Designing a minibinder against ribosomal RNA large subunit methyltransferase H

Our target was ribosomal RNA large subunit methyltransferase H, from the Terrabacteria group. Its binding site was mostly helical, a patch of aromatic and aliphatic side chains bordered by loops and charged residues.

The target had this sequence: MKIIAVGKLREPFWKAAQEEYAKRLQSFTTRLEIIEVSDEATPDDASPAQENIGRERESERILTKITPRDYVVALDGPRGKSLTSPAFAAHLETLLASSAATGFVFVIGGSLGLHENVIGRADLLLSFGMFTYPHQMMRVILLEQLFRAGKISTGQAYHK

The starting binder, 63 residues long, had this one: GAFDWREGIERLLAELDPDDPLGRVYRLAAELLRRKDDKTPEEKNAEFERIYADYRAFRRANQ

Co-folded model of the target and the binder:
Amino acid sequence: MKIIAVGKLREPFWKAAQEEYAKRLQSFTTRLEIIEVSDEATPDDASPAQENIGRERESERILTKITPRDYVVALDGPRGKSLTSPAFAAHLETLLASSAATGFVFVIGGSLGLHENVIGRADLLLSFGMFTYPHQMMRVILLEQLFRAGKISTGQAYHK
Amino acid sequence: GAFDWREGIERLLAELDPDDPLGRVYRLAAELLRRKDDKTPEEKNAEFERIYADYRAFRRANQ
Repeated sequence: MKIIAVGKLREPFWKAAQEEYAKRLQSFTTRLEIIEVSDEATPDDASPAQENIGRERESERILTKITPRDYVVALDGPRGKSLTSPAFAAHLETLLASSAATGFVFVIGGSLGLHENVIGRADLLLSFGMFTYPHQMMRVILLEQLFRAGKISTGQAYHK
Repeated sequence: GAFDWREGIERLLAELDPDDPLGRVYRLAAELLRRKDDKTPEEKNAEFERIYADYRAFRRANQ
């Protein structure tokens, strides 16, 4: 399992949360790799066309980390499917059981979002609801949801 | 004296919804800060202020 994200976590508290969830995910025997690709510097006065060029370059970097046999889930708030935690867990179980894909990859864009070249490649578009998430936080939300999905699949009660 | 990170964490936790993924990730960030044993009180206060500022900015963007 891979997570490919544009940019770095700048806040120590998000880095710590990422590490903790990654550690907890090991209890579900998940091999997890987190890959960061460079973001594009975009001037404050950038036009929509200039922003799209940056978005495209970021997304091209994502695509270099994906093979044709990977099952790709793109996190995209506007276009993605919103799933409850049980529905997400059930969907993941189905995908993992199929074994048709050689890799399982989550993709998270930067502040510019994802370009159509990644959206078009994705096998599933996923949304974590109608909230406007900072892109750095999306990674931590994904890891929390993956942890919950593992707990649901094993029948473990949620402890808060 | 300066604002105490311990009191700040208690106030934040009271605002968070434990049934919301957002509430759970901010709770984890605050709990991990509380457990750090290699930071001065001033460093913990500064980190808490960043957590809370991040949380407030998120709330504003989603009002």

The binder faced the site with its second and third helices. Each mutant was built on the best design so far, which I'll call the working design, and was compared with it. All the structures and outcomes were computed, so take them as plausible predictions that no experiment has checked.

We began with binder arginine 59 to lysine, at a third-helix position with no lasting target contact. The change seemed to hurt predicted binding badly, and was dropped. Lysine made no stable contact either, but the binder shifted, separating its Leu22 from target Phe131 and its Ala29 from target Phe13. The contacts didn't explain that shift.

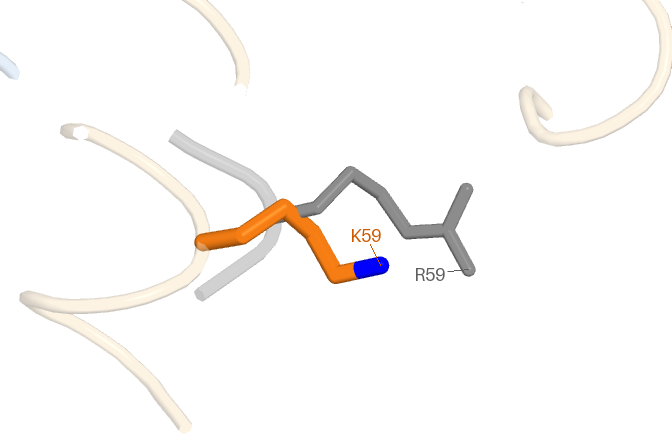
Arginine 59 to lysine, with the old side chain gray and the new one orange; target residues, blue in close-ups, are too distant to appear. In every panel, a dashed line is a polar contact in that particular model; the text goes by what most predictions agree on, which may be fewer bonds.

Aspartate 54 to isoleucine changed a third-helix residue that rested against target Phe13. By the prediction, this mutant should bind about as well as the working design, which stayed. Isoleucine touched target Glu11 instead, while binder Leu22 lost target Phe131, Tyr133 and Ile141. Extra hydrophobic bulk apparently brought no net benefit.

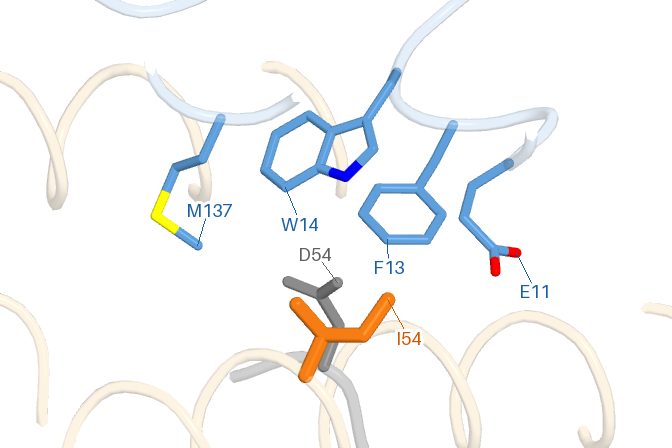
Aspartate 54 to isoleucine, with target Glu11, Phe13, Trp14 and Met137.

Valine 25 to lysine took us to the second helix, where valine nestled among target Trp14, Tyr21, Val140, Ile141 and Glu144. The computed binding call was a large loss, and valine stayed. The mutant could not be placed reliably on the target. Burying a long, charged side chain in this mostly greasy pocket was probably too costly, even with a glutamate nearby.

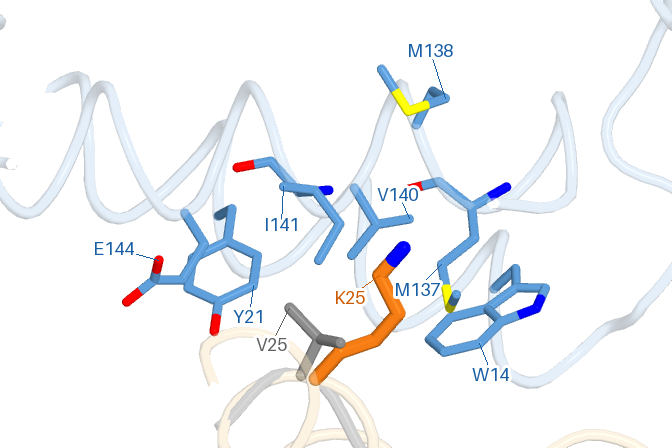
Valine 25 to lysine, laid onto the earlier pose, with target Trp14, Tyr21, Val140, Ile141 and Glu144.

One turn along came leucine 28 to serine. The leucine lay against target Ala17, Glu20 and Tyr21. As modeled, the mutation appeared to impair binding severely, and it was rejected. No trustworthy bound arrangement emerged, presumably because serine was too small and polar to cover that face of the target helix.

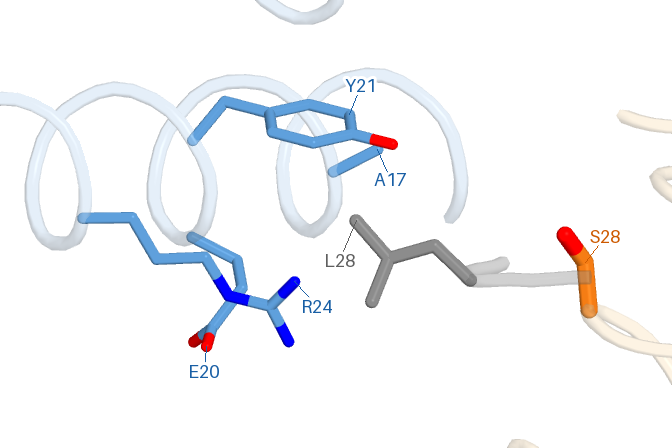
Leucine 28 to serine, laid onto the earlier pose, with target Ala17, Glu20, Tyr21 and Arg24.

Aspartate 54 to serine returned to the residue beside target Phe13. Here was the takeaway: predicted binding improved, and this became the working design. Serine kept the Phe13 contact. Elsewhere, binder Arg35 gained a salt bridge to target Glu20, and binder Leu22 lost target Phe131 and Tyr133. Since isoleucine had also removed the charge without helping, serine's small size or polarity may have mattered beside the aromatic ring.

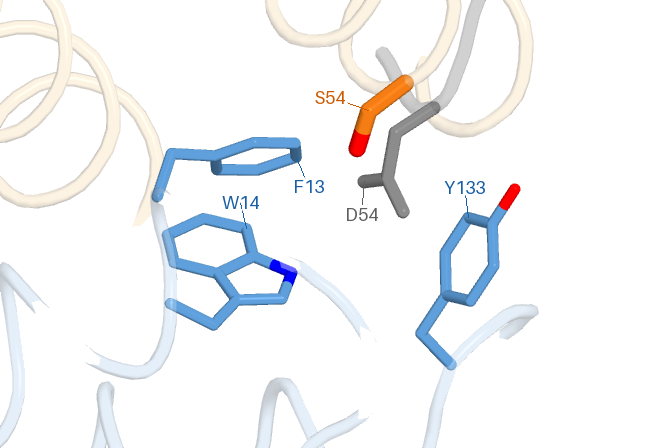
Aspartate 54 to serine, with target Phe13, Trp14 and Tyr133.

Arginine 6 to glutamate reversed a first-helix charge that had no regular partner on the target. Probably, the model suggested, this left the binder holding about as tightly, so arginine stayed. Glutamate found no partner either, which likely explained the indifference.

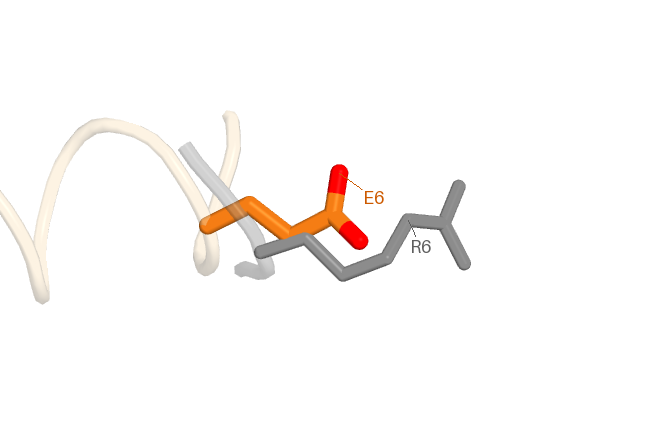
Arginine 6 to glutamate, with no target residue near enough to draw.

Alanine 2 to serine altered the binder's opening loop, off the interface. The change seemed to do little to predicted binding and wasn't kept. Serine also stayed clear of the target, although the salt bridge from binder Arg50 to target Glu11 disappeared, suggesting that this pair was dispensable.

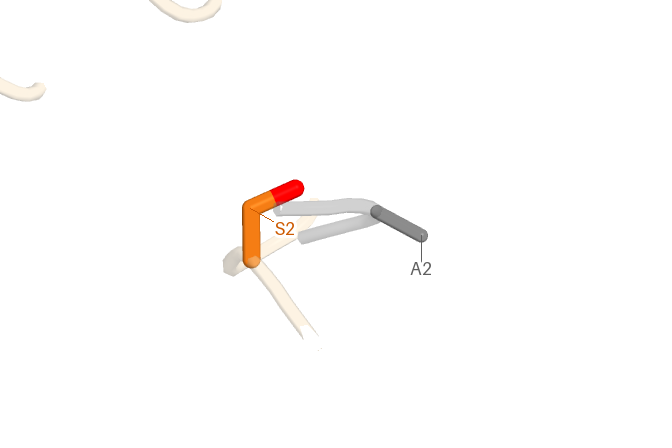
Alanine 2 to serine, with no target residue in drawing range.

Arginine 24 to leucine changed a residue in the binder's second helix. The arginine formed a salt bridge with target Glu144 and lay against target Arg148, despite their like charges. According to the model, this mutant should bind far less avidly, and it was discarded. Its position on the target was uncertain. Leucine could not pair with Glu144, which was a plausible cause.

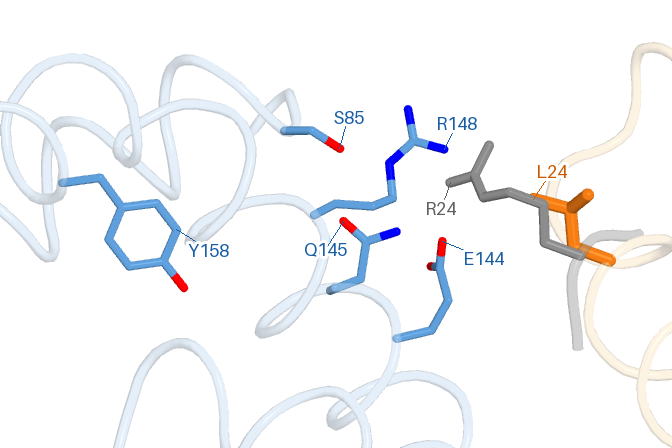
Arginine 24 to leucine, with target Glu144, Gln145, Arg148 and Tyr158.

Binder arginine 24 to glutamate put the opposite charge beside the same target pair, Glu144 and Arg148. The predicted binding call was a heavy loss, so arginine remained. Glutamate still touched Glu144, but had no salt bridge and no contact with Arg148. Binder Leu22 regained target Tyr133, while binder Phe58 lost target Phe131. Together, the two replacements suggested that this spot needed a positive partner for Glu144.

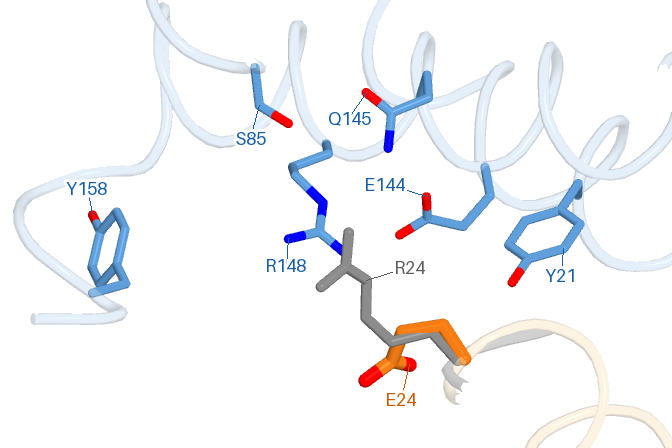
Arginine 24 to glutamate, with target Tyr21, Glu144, Gln145 and Arg148.

Leucine 28 to arginine revisited the side chain covering target Ala17, Glu20 and Tyr21. In the model, it appeared to weaken binding drastically, and leucine was retained. There was no dependable pose to inspect. Arginine might have paired with Glu20, but, as with serine, giving up a hydrophobic side chain probably mattered more.

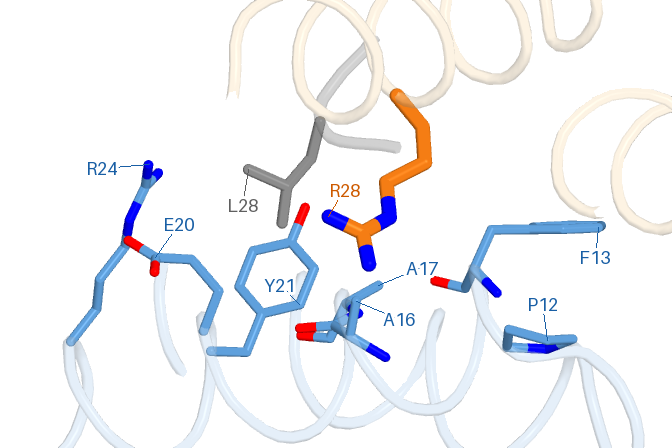
Leucine 28 to arginine, laid onto the earlier pose, with target Ala17, Glu20, Tyr21 and Arg24.

Leucine 22 to alanine shortened a side chain early in the second helix, which by then rested only on target Met137. The takeaway was better predicted binding, and the mutation joined Ser54 in the working design. Alanine just grazed target Tyr133, Met137 and Ile141, while binder Asn62 picked up packing against target Thr132. A smaller residue may have let the binder settle more comfortably, though the contacts didn't establish that.

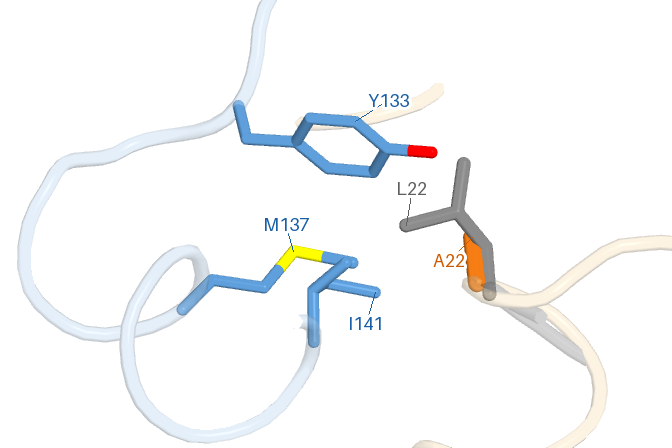
Leucine 22 to alanine, with target Tyr133, Met137 and Ile141.

Arginine 59 to lysine then came up on this new background, where the arginine still had no lasting target contact. Probably, going by the prediction, it left binding about as tight, and it wasn't adopted. Lysine again stayed off the target. Its earlier, severe effect may therefore have depended on the surrounding sequence, or on variability in the modeled pose.

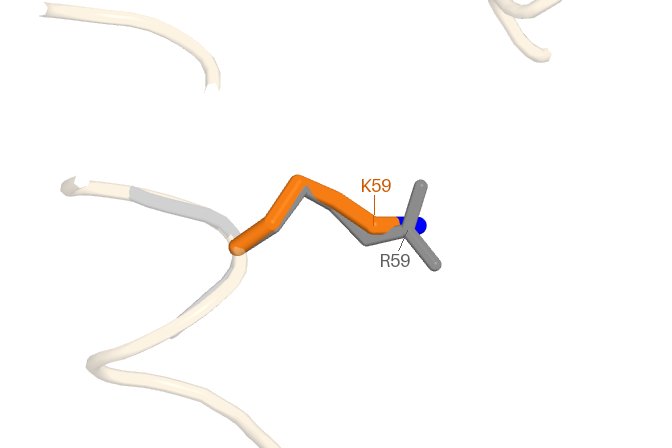
Arginine 59 to lysine, with no target residue close enough to show.

Leucine 32 to glutamate changed a second-helix residue lying on target Ala16 and Glu20. The change seemed to hurt predicted binding and was set aside. Glutamate lost Ala16 and sat against the like charge of Glu20, whose salt bridge to binder Arg35 broke. Repulsion and reduced packing probably both contributed.

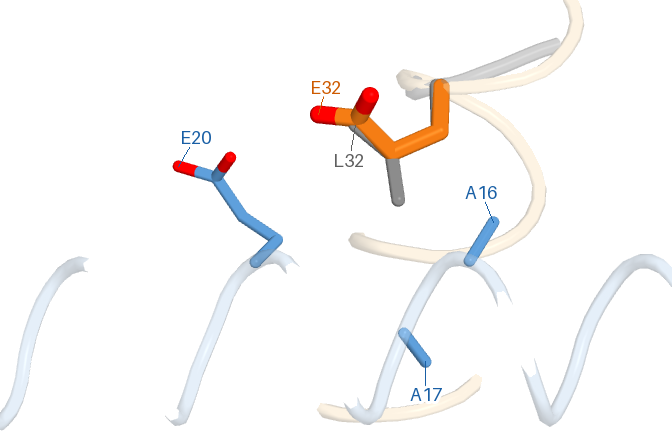
Leucine 32 to glutamate, with target Ala16, Ala17 and Glu20.

Valine 25 to tryptophan enlarged the residue held among target Trp14, Tyr21, Val140, Ile141 and Glu144. This mutant was expected to bind far less avidly than the working design, so valine stayed. The model found no convincing way to seat it. Taken with lysine, this suggested a pocket with room for only a compact side chain.

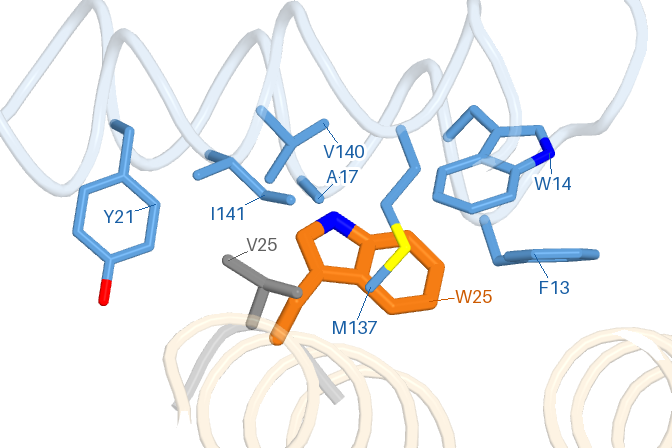
Valine 25 to tryptophan, with target Trp14, Tyr21, Met137, Val140 and Ile141.

Alanine 2 to serine reappeared, now alongside binder Ala22, with the original residue still off the interface. The computed binding call was essentially no change, and alanine remained. Serine formed no lasting contact, so its hydroxyl presumably had nothing to offer the target.

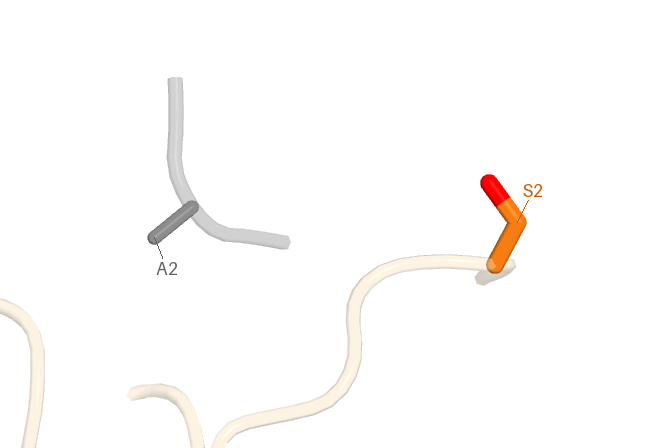
Alanine 2 to serine, with the old binder laid onto the new pose and no target residue in range.

Aspartate 37 to glutamate lengthened a binder loop residue with no consistent target contact. As modeled, it appeared to leave binding largely unaffected, and it wasn't carried forward. Glutamate didn't engage the target either. Binder Arg35 lost its bridge to target Glu20, and binder Glu47 lost its packing and hydrogen bond with target Phe13, hinting that these contacts contributed little.

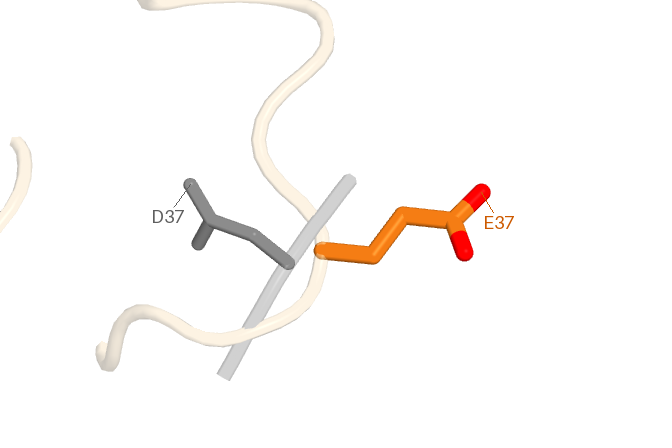
Aspartate 37 to glutamate, with no target residue near enough to appear.

Leucine 28 to phenylalanine put a ring where leucine met target Ala17, Glu20 and Tyr21. Here the takeaway was that predicted binding held roughly steady, and the working design stood. Phenylalanine kept those neighbors and reached target Arg24. Binder Asp20 gained a hydrogen bond to target Tyr133, binder Ala22 settled against that tyrosine, and binder Val25 reached target Met137, but binder Arg35 lost its bridge to target Glu20. Unlike serine and arginine, the ring probably preserved the hydrophobic cover.

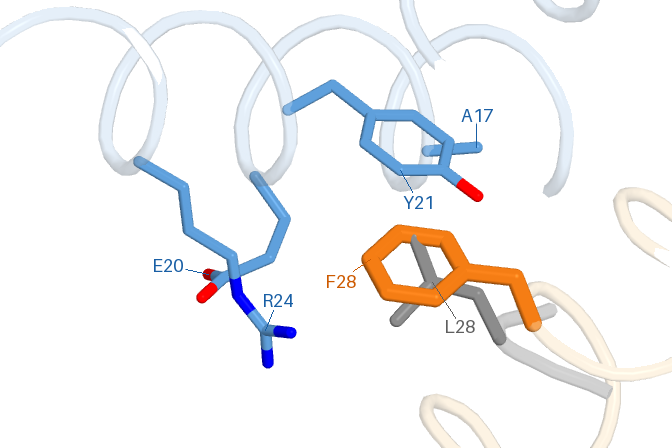
Leucine 28 to phenylalanine, with target Ala17, Glu20, Tyr21 and Arg24.

Glutamate 47 to methionine changed a third-helix residue that touched target Pro12 and Phe13 and hydrogen-bonded to the latter's backbone. Probably, this left binding about as tight, as the model saw it, and glutamate stayed. Methionine made no persistent contact, and the bridge from binder Arg35 to target Glu20 went too. Again, these polar contacts looked optional.

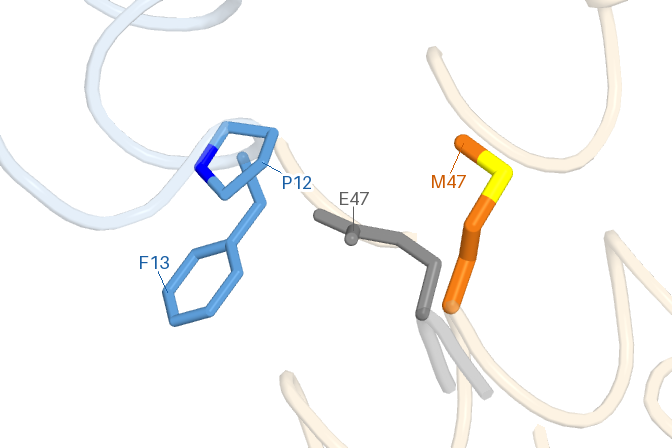
Glutamate 47 to methionine, with target Pro12 and Phe13.

Asparagine 62 to arginine altered the end of the third helix, where asparagine met target Phe131 and Thr132 and hydrogen-bonded to the threonine's backbone. The change seemed to make little difference to predicted binding and wasn't kept. Arginine only brushed target Phe131 and Tyr133. Binder Glu47 let go of target Phe13, and binder Phe58 of target Phe131. The contacts didn't explain why these losses cost so little.

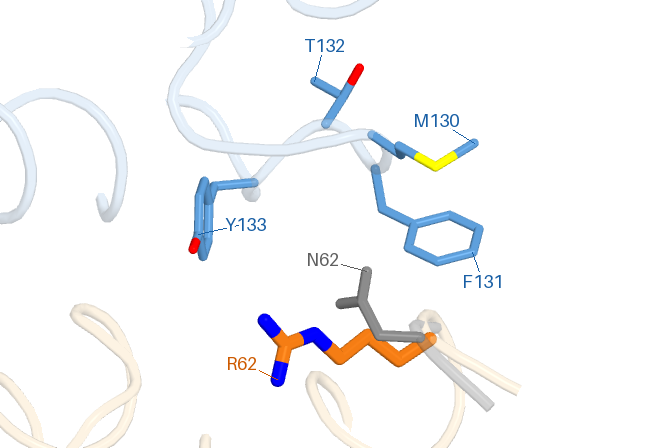
Asparagine 62 to arginine, with target Met130, Phe131, Thr132 and Tyr133.

The best design overall therefore carried two mutations, aspartate 54 to serine and leucine 22 to alanine. It was predicted to bind far better than the starting binder, and its interface was modeled with confidence.

This was its sequence: GAFDWREGIERLLAELDPDDPAGRVYRLAAELLRRKDDKTPEEKNAEFERIYASYRAFRRANQ

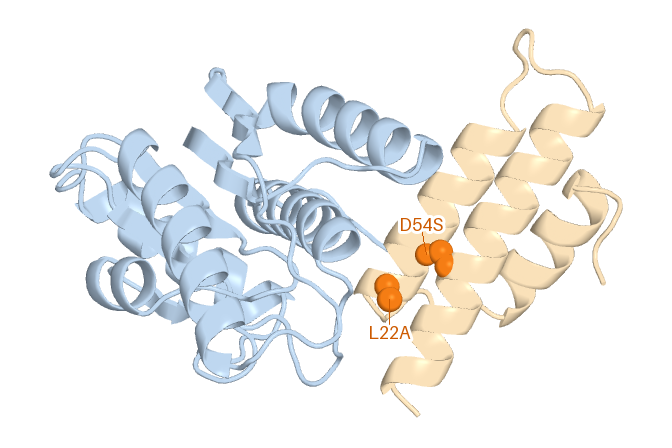
The whole final complex, with the target pale blue, the binder pale orange, and the changed side chains, Ala22 and Ser54, as orange spheres.

So what did this target want? The predictions favored an interface carried by the binder's second helix: arginine at 24 to pair with target Glu144, compact, nonpolar valine at 25 in the pocket by target Trp14 and Tyr21, and a sizable hydrophobic residue at 28, either leucine or phenylalanine. Leucine at 32 extended that surface over target Ala16 and Glu20. Binder Tyr26, Ala29, Ile51 and Phe58 also met the target's aromatic residues, but were never varied.

Around that core, the predictions favored small side chains, alanine at 22 and serine at 54. They tolerated the replacements tried at binder positions 2, 6, 37, 47 and 62, while lysine at 59 was tolerated in only one of two backgrounds. They argued against removing the positive charge at 24, putting a long or bulky residue at 25, making 28 polar or charged, and placing an acid at 32 beside target Glu20.